Biochemist: What is the starting design, and how does it sit?

Structural biologist: It is a nanobody against a response regulator from Rhodocyclales, numbered sequentially along each chain. These structures and outcomes are model predictions, so experiments might disagree.

Biochemist: The target sequence is: MPSPATILLVDDSRASRMLCASVMRSQRPDLNLLEAGNGEAALEILSTARPDLAVLDMNMPGISGLELAEKIRVSHPDITLALLTANVQEAIQRRAAGLGVRFFRKPIGEAVISDILQLLD

The starting nanobody is: QVQLQESGGGLVQAGGSLRLSCAASGTIGSILLSGWYRQAPGKERELVASILSGGITDYADSVKGRFTISRDNAKNTVYLQMNSLKPEDTAVYYCAVVEAEDPTDWDLLEYWGQGTQVTVSS

Computed backbone of the complex, before any changes:
Amino acid sequence: MPSPATILLVDDSRASRMLCASVMRSQRPDLNLLEAGNGEAALEILSTARPDLAVLDMNMPGISGLELAEKIRVSHPDITLALLTANVQEAIQRRAAGLGVRFFRKPIGEAVISDILQLLD
Amino acid sequence: QVQLQESGGGLVQAGGSLRLSCAASGTIGSILLSGWYRQAPGKERELVASILSGGITDYADSVKGRFTISRDNAKNTVYLQMNSLKPEDTAVYYCAVVEAEDPTDWDLLEYWGQGTQVTVSS
């Protein structure tokens, strides 16, 4: 049997991570979830763990979600990346596409989470 | 703006039961998630049970089948029924609520109780 999928959630809002985790587990109860509150913490987790999917918020103190995605593409090119953000500017979407990062729009809810989780399939 | 008051913790023998309550007061907006989290000494806070606004519940594997989360929306109160308690359940239990401050701006706020000690003796 394959192992449970592992997802890294990166968002500086603990409330957002709590809600996102709850909705994800409601759809796939066996997920293994790792959490980081900023890009530095995310990179530290990636030094010892290899998630199947990283879900990144755009607006964070320090490095942005796109800057984090760029660093992950260099160090871990095989991790599937998703940006989940309220920021829908087309420039952001184009830059994400250039990095191979799938783009998803907040608010966090059942439909957008279902679409994100399909990236594991 | 939201205040959470936990009650129901204490000392109990293994195999026993406790019921935790978490009453929310103050200016309450749209609650998206309510839950119980616990922290044992030297460990990180972990999910015990949660309930989404639509009623869907989630449980940590270690408590599944023994604990039940429920809510009374009229009283803005969330409960955790804890049965078949084990020494491993010993921790401080925290109530948490995630609220939408403004659903159109997607600003989320989290509120936490101060915690209630649960101690399970063998």

Structural biologist: Its Leu32, Leu33, Tyr37, Val98, Leu108 and Trp112 cover a helical target patch around Ala15, Met18 and Leu19. CDR2 lies along the target's Ser22 to Ser26, while binder Glu110 and Asp58 form salt bridges with target Arg14 and Arg25, respectively.

Biochemist: The first trial is S50E, where CDR2's serine grazes target Ser22. What happens?

Structural biologist: It is predicted to bind far more weakly, and no reliable pose emerges. A long, charged side chain may not fit there.

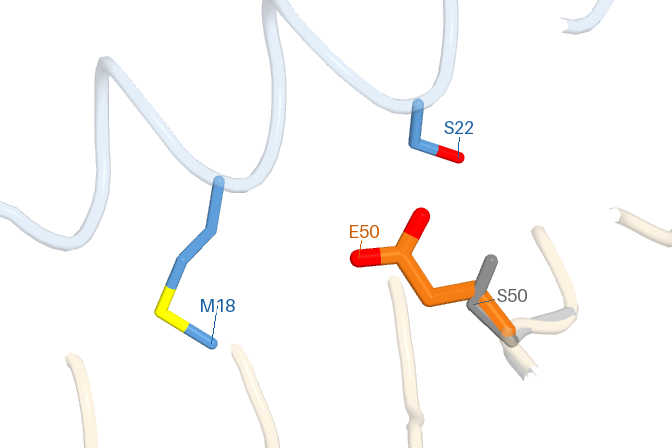
S50E laid onto the earlier pose near target Met18 and Ser22, with the old side chain gray, the new one orange and target residues blue. Throughout, dashed lines are the polar contacts of just the one model drawn; the discussion ignores those that don't recur across predictions.

Biochemist: What about D58Y, replacing the CDR2 aspartate paired with target Arg25?

Structural biologist: That is predicted to improve binding, and it becomes the working design. Tyr58 rests against target Arg25 and Pro29, and binder Leu47 also reaches Arg25. These contacts, or simply shedding a charge that is costly to bury, may outweigh the salt bridge.

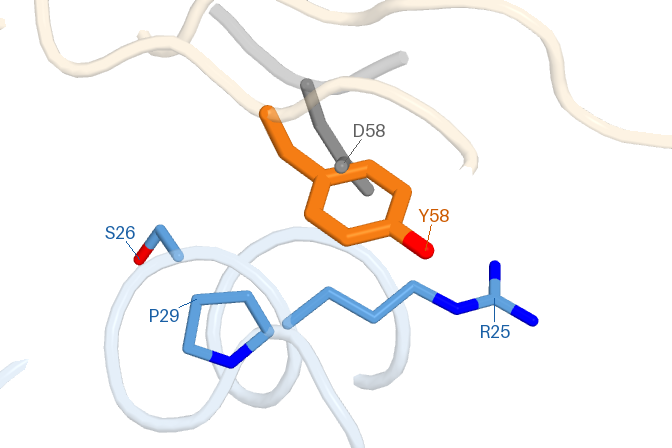
D58Y with target Arg25, Ser26 and Pro29.

Biochemist: Next is I56S+T104D. CDR2's Ile56 brushes target Ser26 and Glu110, while CDR3's Thr104 has no lasting contact.

Structural biologist: The pair is predicted to bind more tightly, so both are kept. Ser56 hydrogen-bonds to target Glu110, and Asp104 makes no stable contact. A hydroxyl plausibly suits that carboxylate, though neither mutation is tested alone.

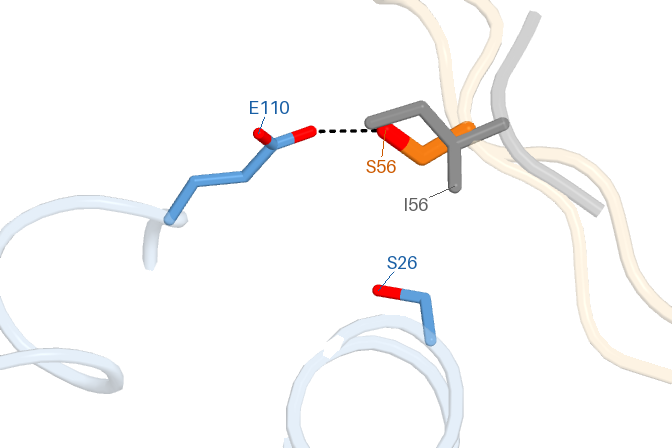
I56S with target Ser26 and Glu110.

Biochemist: And Y58D+W106Y+L108A+E110D? Tyr58 meets target Arg25 and Pro29. In CDR3, Trp106 touches target Pro107, Leu108 covers Ala15, Ser16 and Leu19, and Glu110 meets Arg14, Ala15 and Met18.

Structural biologist: The set is predicted to be harmful and is dropped. Asp58 and Asp110 form salt bridges, and Tyr106 reaches target Ala86, Lys106 and Pro107. But Ala108 only skims the surface, Ser56 loses its hydrogen bond and Leu33 leaves target Met18. Lost nonpolar coverage may contribute.

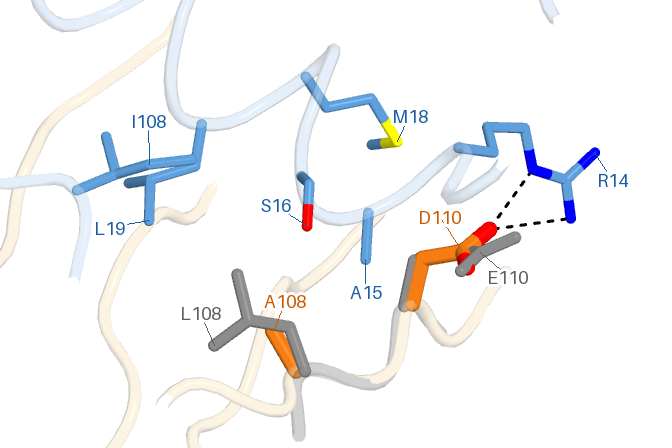
E110D and L108A with target Arg14, Ala15, Ser16, Met18 and Leu19.

Biochemist: Y58R+V98L changes that same tyrosine, plus the CDR3 valine against target Ala15 and Met18. How does it fare?

Structural biologist: It is predicted to impair binding severely. Arg58 puts positive charge beside target Arg25. Leu98 additionally reaches target Leu19, but binder Leu33 loses Met18 and Ser22. Repulsion, crowding or both could be responsible.

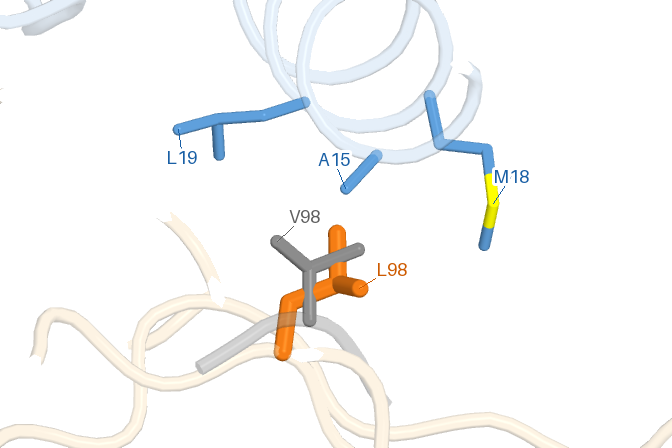
V98L with target Ala15, Met18 and Leu19.

Biochemist: What does S30Y do, at a CDR1 serine with no regular target contact?

Structural biologist: It is predicted to be neutral and is not kept. The tyrosine finds no partner either.

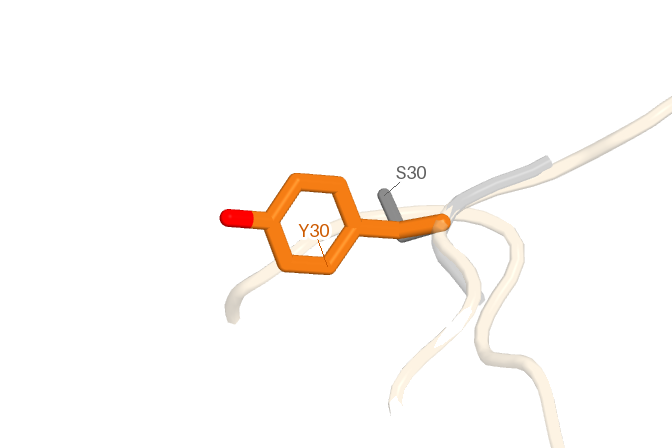
S30Y, with no target residue close enough to draw.

Biochemist: Now D105S+W106S+L109K+E110D, all in CDR3. Asp105 has no firm contact, Trp106 meets target Pro107, and Leu109 grazes Ala15. Glu110 touches target Arg14 and Met18 and hydrogen-bonds to Ala15's backbone.

Structural biologist: Together they are predicted to be beneficial, and all four join the working design. Asp110 forms a salt bridge with target Arg14, and binder Arg45 no longer sits near that like charge. The other three touch only lightly. Better electrostatics may explain it, but E110D also appeared in a losing set and cannot take the credit alone.

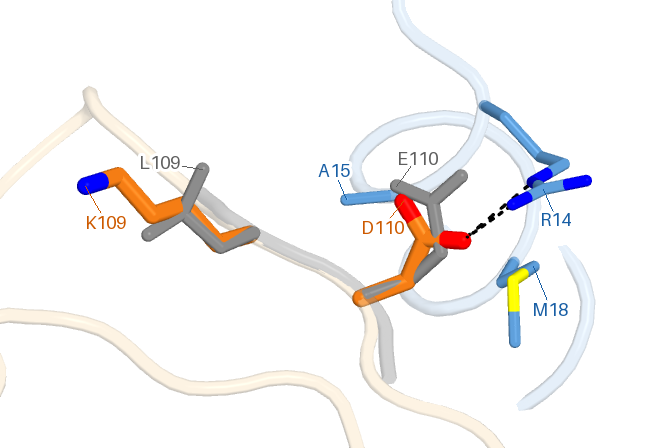
E110D and L109K with target Arg14, Ala15 and Met18.

Biochemist: Consider S56D+V98K+S105T+L108Y. Ser56 bonds to target Glu110, Ser105 brushes Pro107, and Val98 and Leu108 cover the patch around Ala15.

Structural biologist: This is predicted to be strongly deleterious, with no dependable pose. Asp56 would face another carboxylate, Lys98 would bury a charge, and Tyr108 may be too bulky. Any of these could matter.

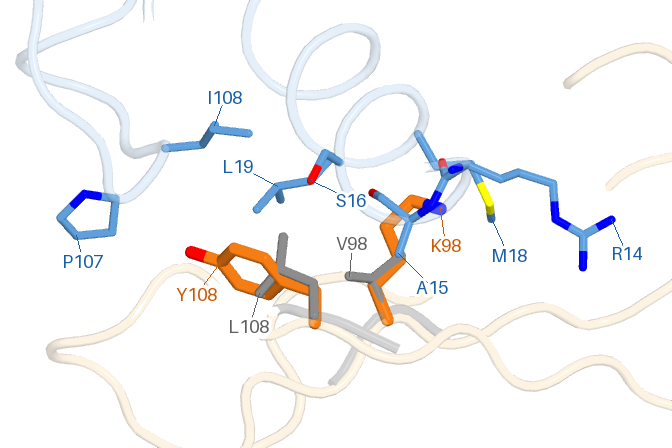
V98K and L108Y laid onto the earlier pose near target Ala15, Ser16, Met18 and Leu19.

Biochemist: And S106K, where the binder's serine skims target Ala86, Lys106 and Pro107?

Structural biologist: It is predicted to be harmless, with no gain, so serine stays. The lysine just brushes target Ala86 and Lys106, probably leaving its charge in solvent.

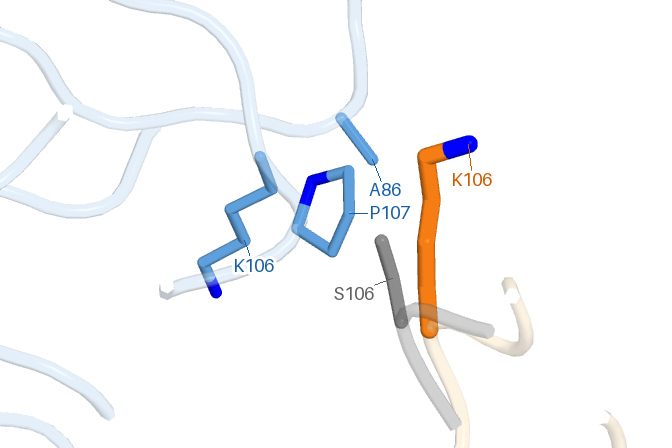
S106K with target Ala86, Lys106 and Pro107.

Biochemist: L33S changes the CDR1 leucine lying against target Met18, Leu19 and Ser22. What follows?

Structural biologist: The nanobody is predicted to bind much more weakly. Ser33 holds no contact and the pose changes, suggesting that the leucine is a hydrophobic anchor.

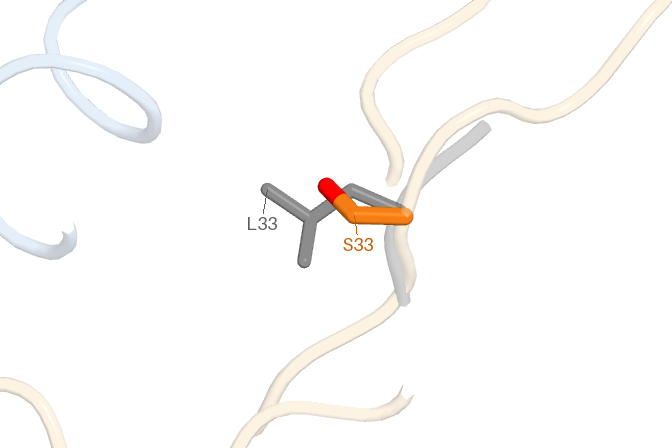
L33S, with the old binder laid onto the new pose and no target residue close enough to draw.

Biochemist: What of L32W+S50Q+T57S+V98D? Leu32 meets target Leu19, Ser50 and Thr57 graze Ser22 and Ser26 respectively, and Val98 covers Ala15 and Met18.

Structural biologist: The combination is predicted to be very harmful, and no pose is trustworthy. Charge at 98 or added bulk at 32 or 50 could disrupt the fit.

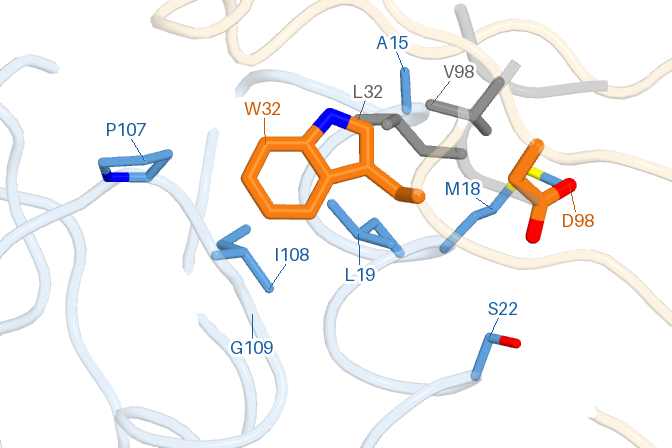
V98D and L32W near target Ala15, Met18, Leu19 and Ser22.

Biochemist: How about D104G, at an aspartate now just touching target Pro107?

Structural biologist: It is predicted to leave binding essentially unchanged, and Asp104 stays. Glycine keeps the faint contact, while binder Ser106 settles against target Lys106. The side chain at 104 seems dispensable.

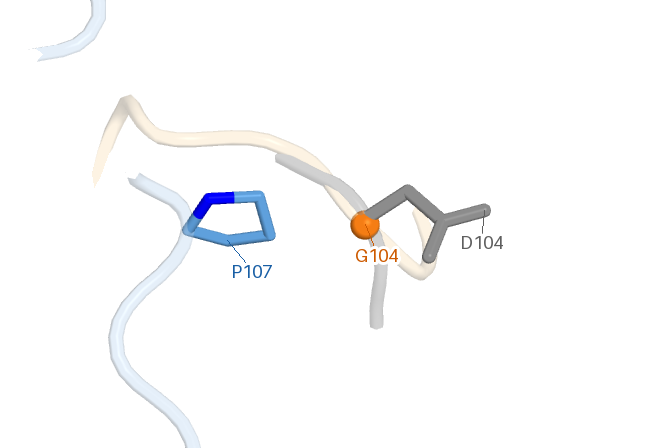
D104G with target Pro107.

Biochemist: Y58G removes the ring against target Arg25 and Pro29. What is the effect?

Structural biologist: It is predicted to be neutral, and the working design keeps Tyr58. Gly58 loses those contacts, but binder Ser50 hydrogen-bonds to target Ser22, Leu52 also meets Ser22, and Lys64 bonds to Pro29's backbone. These may compensate, or the earlier gain may have come largely from removing aspartate.

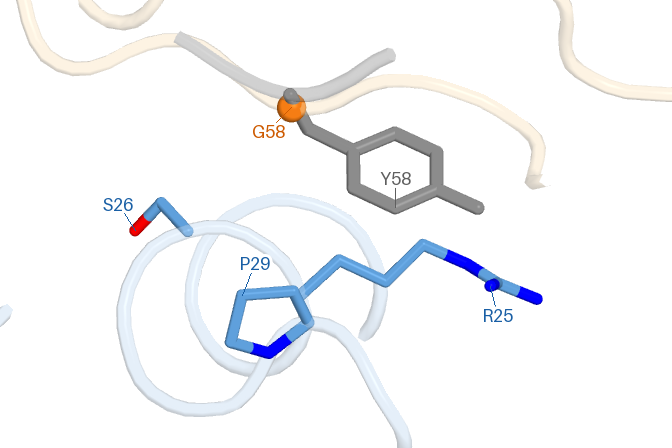
Y58G with target Arg25, Ser26 and Pro29.

Biochemist: And S106D, again at the serine skimming target Ala86, Lys106 and Pro107?

Structural biologist: Binding is predicted to hold steady, so it is not adopted. Asp106 lies against target Ala86 and Lys106 without a salt bridge. This position appears to tolerate either charge.

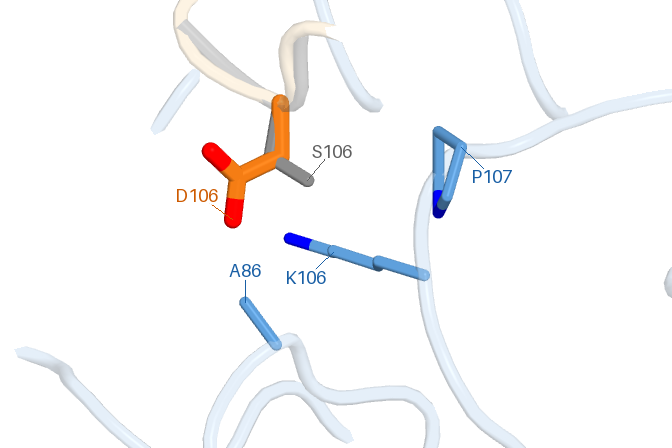
S106D with target Ala86, Lys106 and Pro107.

Biochemist: Take P103K+D110G. CDR3's Pro103 brushes target Pro107, while Asp110 pairs with Arg14 and touches Ala15 and Met18.

Structural biologist: That variant is predicted to bind more weakly. Lys103 makes no lasting contact, and Gly110 only grazes target Ala15. The missing salt bridge is a likely cause, though losing proline could also loosen the loop.

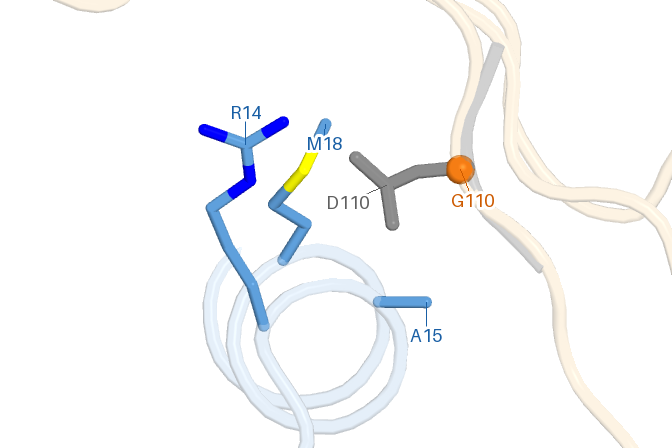
D110G with target Arg14, Ala15 and Met18.

Biochemist: What about L33Y+S56N+S106V+D110M? Leu33 covers target Met18, Leu19 and Ser22, Ser56 bonds to Glu110, Ser106 skims the Lys106 region, and Asp110 pairs with Arg14.

Structural biologist: It is predicted to impair binding greatly. Tyr33 misses target Leu19, Asn56 meets Ser26 instead of Glu110, and Met110 touches Arg14 without a salt bridge. Binder Trp112 also loses target Arg14 and Met18. Firmer contact by Val106 apparently cannot offset so many losses.

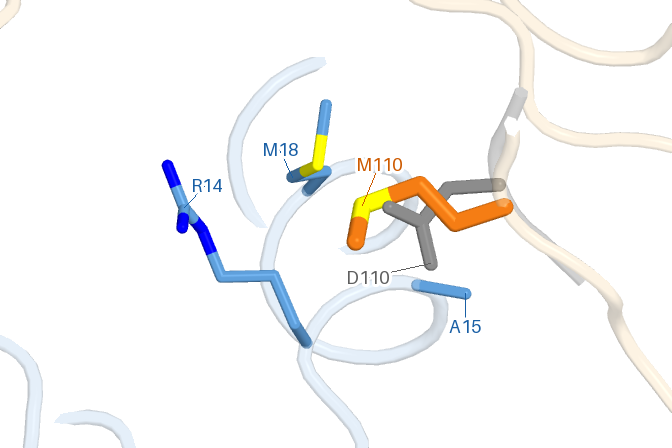
D110M with target Arg14, Ala15 and Met18.

Biochemist: Which design is best overall?

Structural biologist: The one carrying I56S+D58Y+T104D+D105S+W106S+L109K+E110D. It is predicted to bind far more tightly than the start, with a confidently modelled interface.

Its sequence is: QVQLQESGGGLVQAGGSLRLSCAASGTIGSILLSGWYRQAPGKERELVASILSGGSTYYADSVKGRFTISRDNAKNTVYLQMNSLKPEDTAVYYCAVVEAEDPDSSDLKDYWGQGTQVTVSS

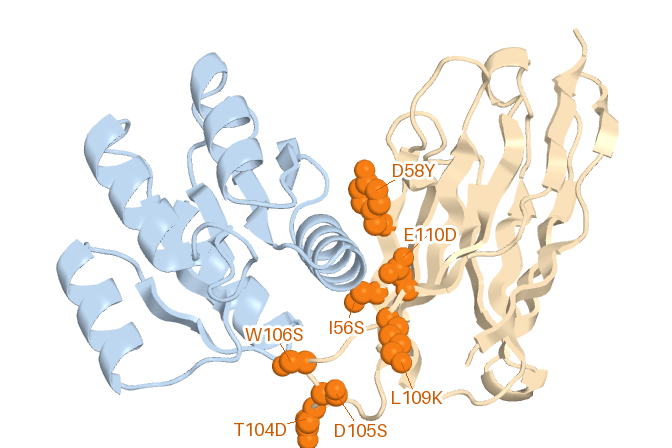
The final complex, with the target pale blue, the binder pale orange and side chains that differ from the start as orange spheres.

Biochemist: So what does this target want from a binder?

Structural biologist: The predictions favor hydrophobic coverage of its Ala15, Met18 and Leu19 by binder Leu32, Leu33, Tyr37, Val98, Leu108 and Trp112, with the clearest evidence for Leu33. Around that core, they favor aspartate at 110 facing target Arg14, serine at 56 facing target Glu110, and an uncharged residue at 58 near target Arg25. Binder positions 30, 104 and 106 look permissive. They disfavor shrinking Leu33 to serine or putting glutamate at 50. Judging only from combined mutations, they also argue against charge or extra bulk at 98, resizing Leu108, losing the acid at 110, and placing like charges beside the target's Arg25 or Glu110.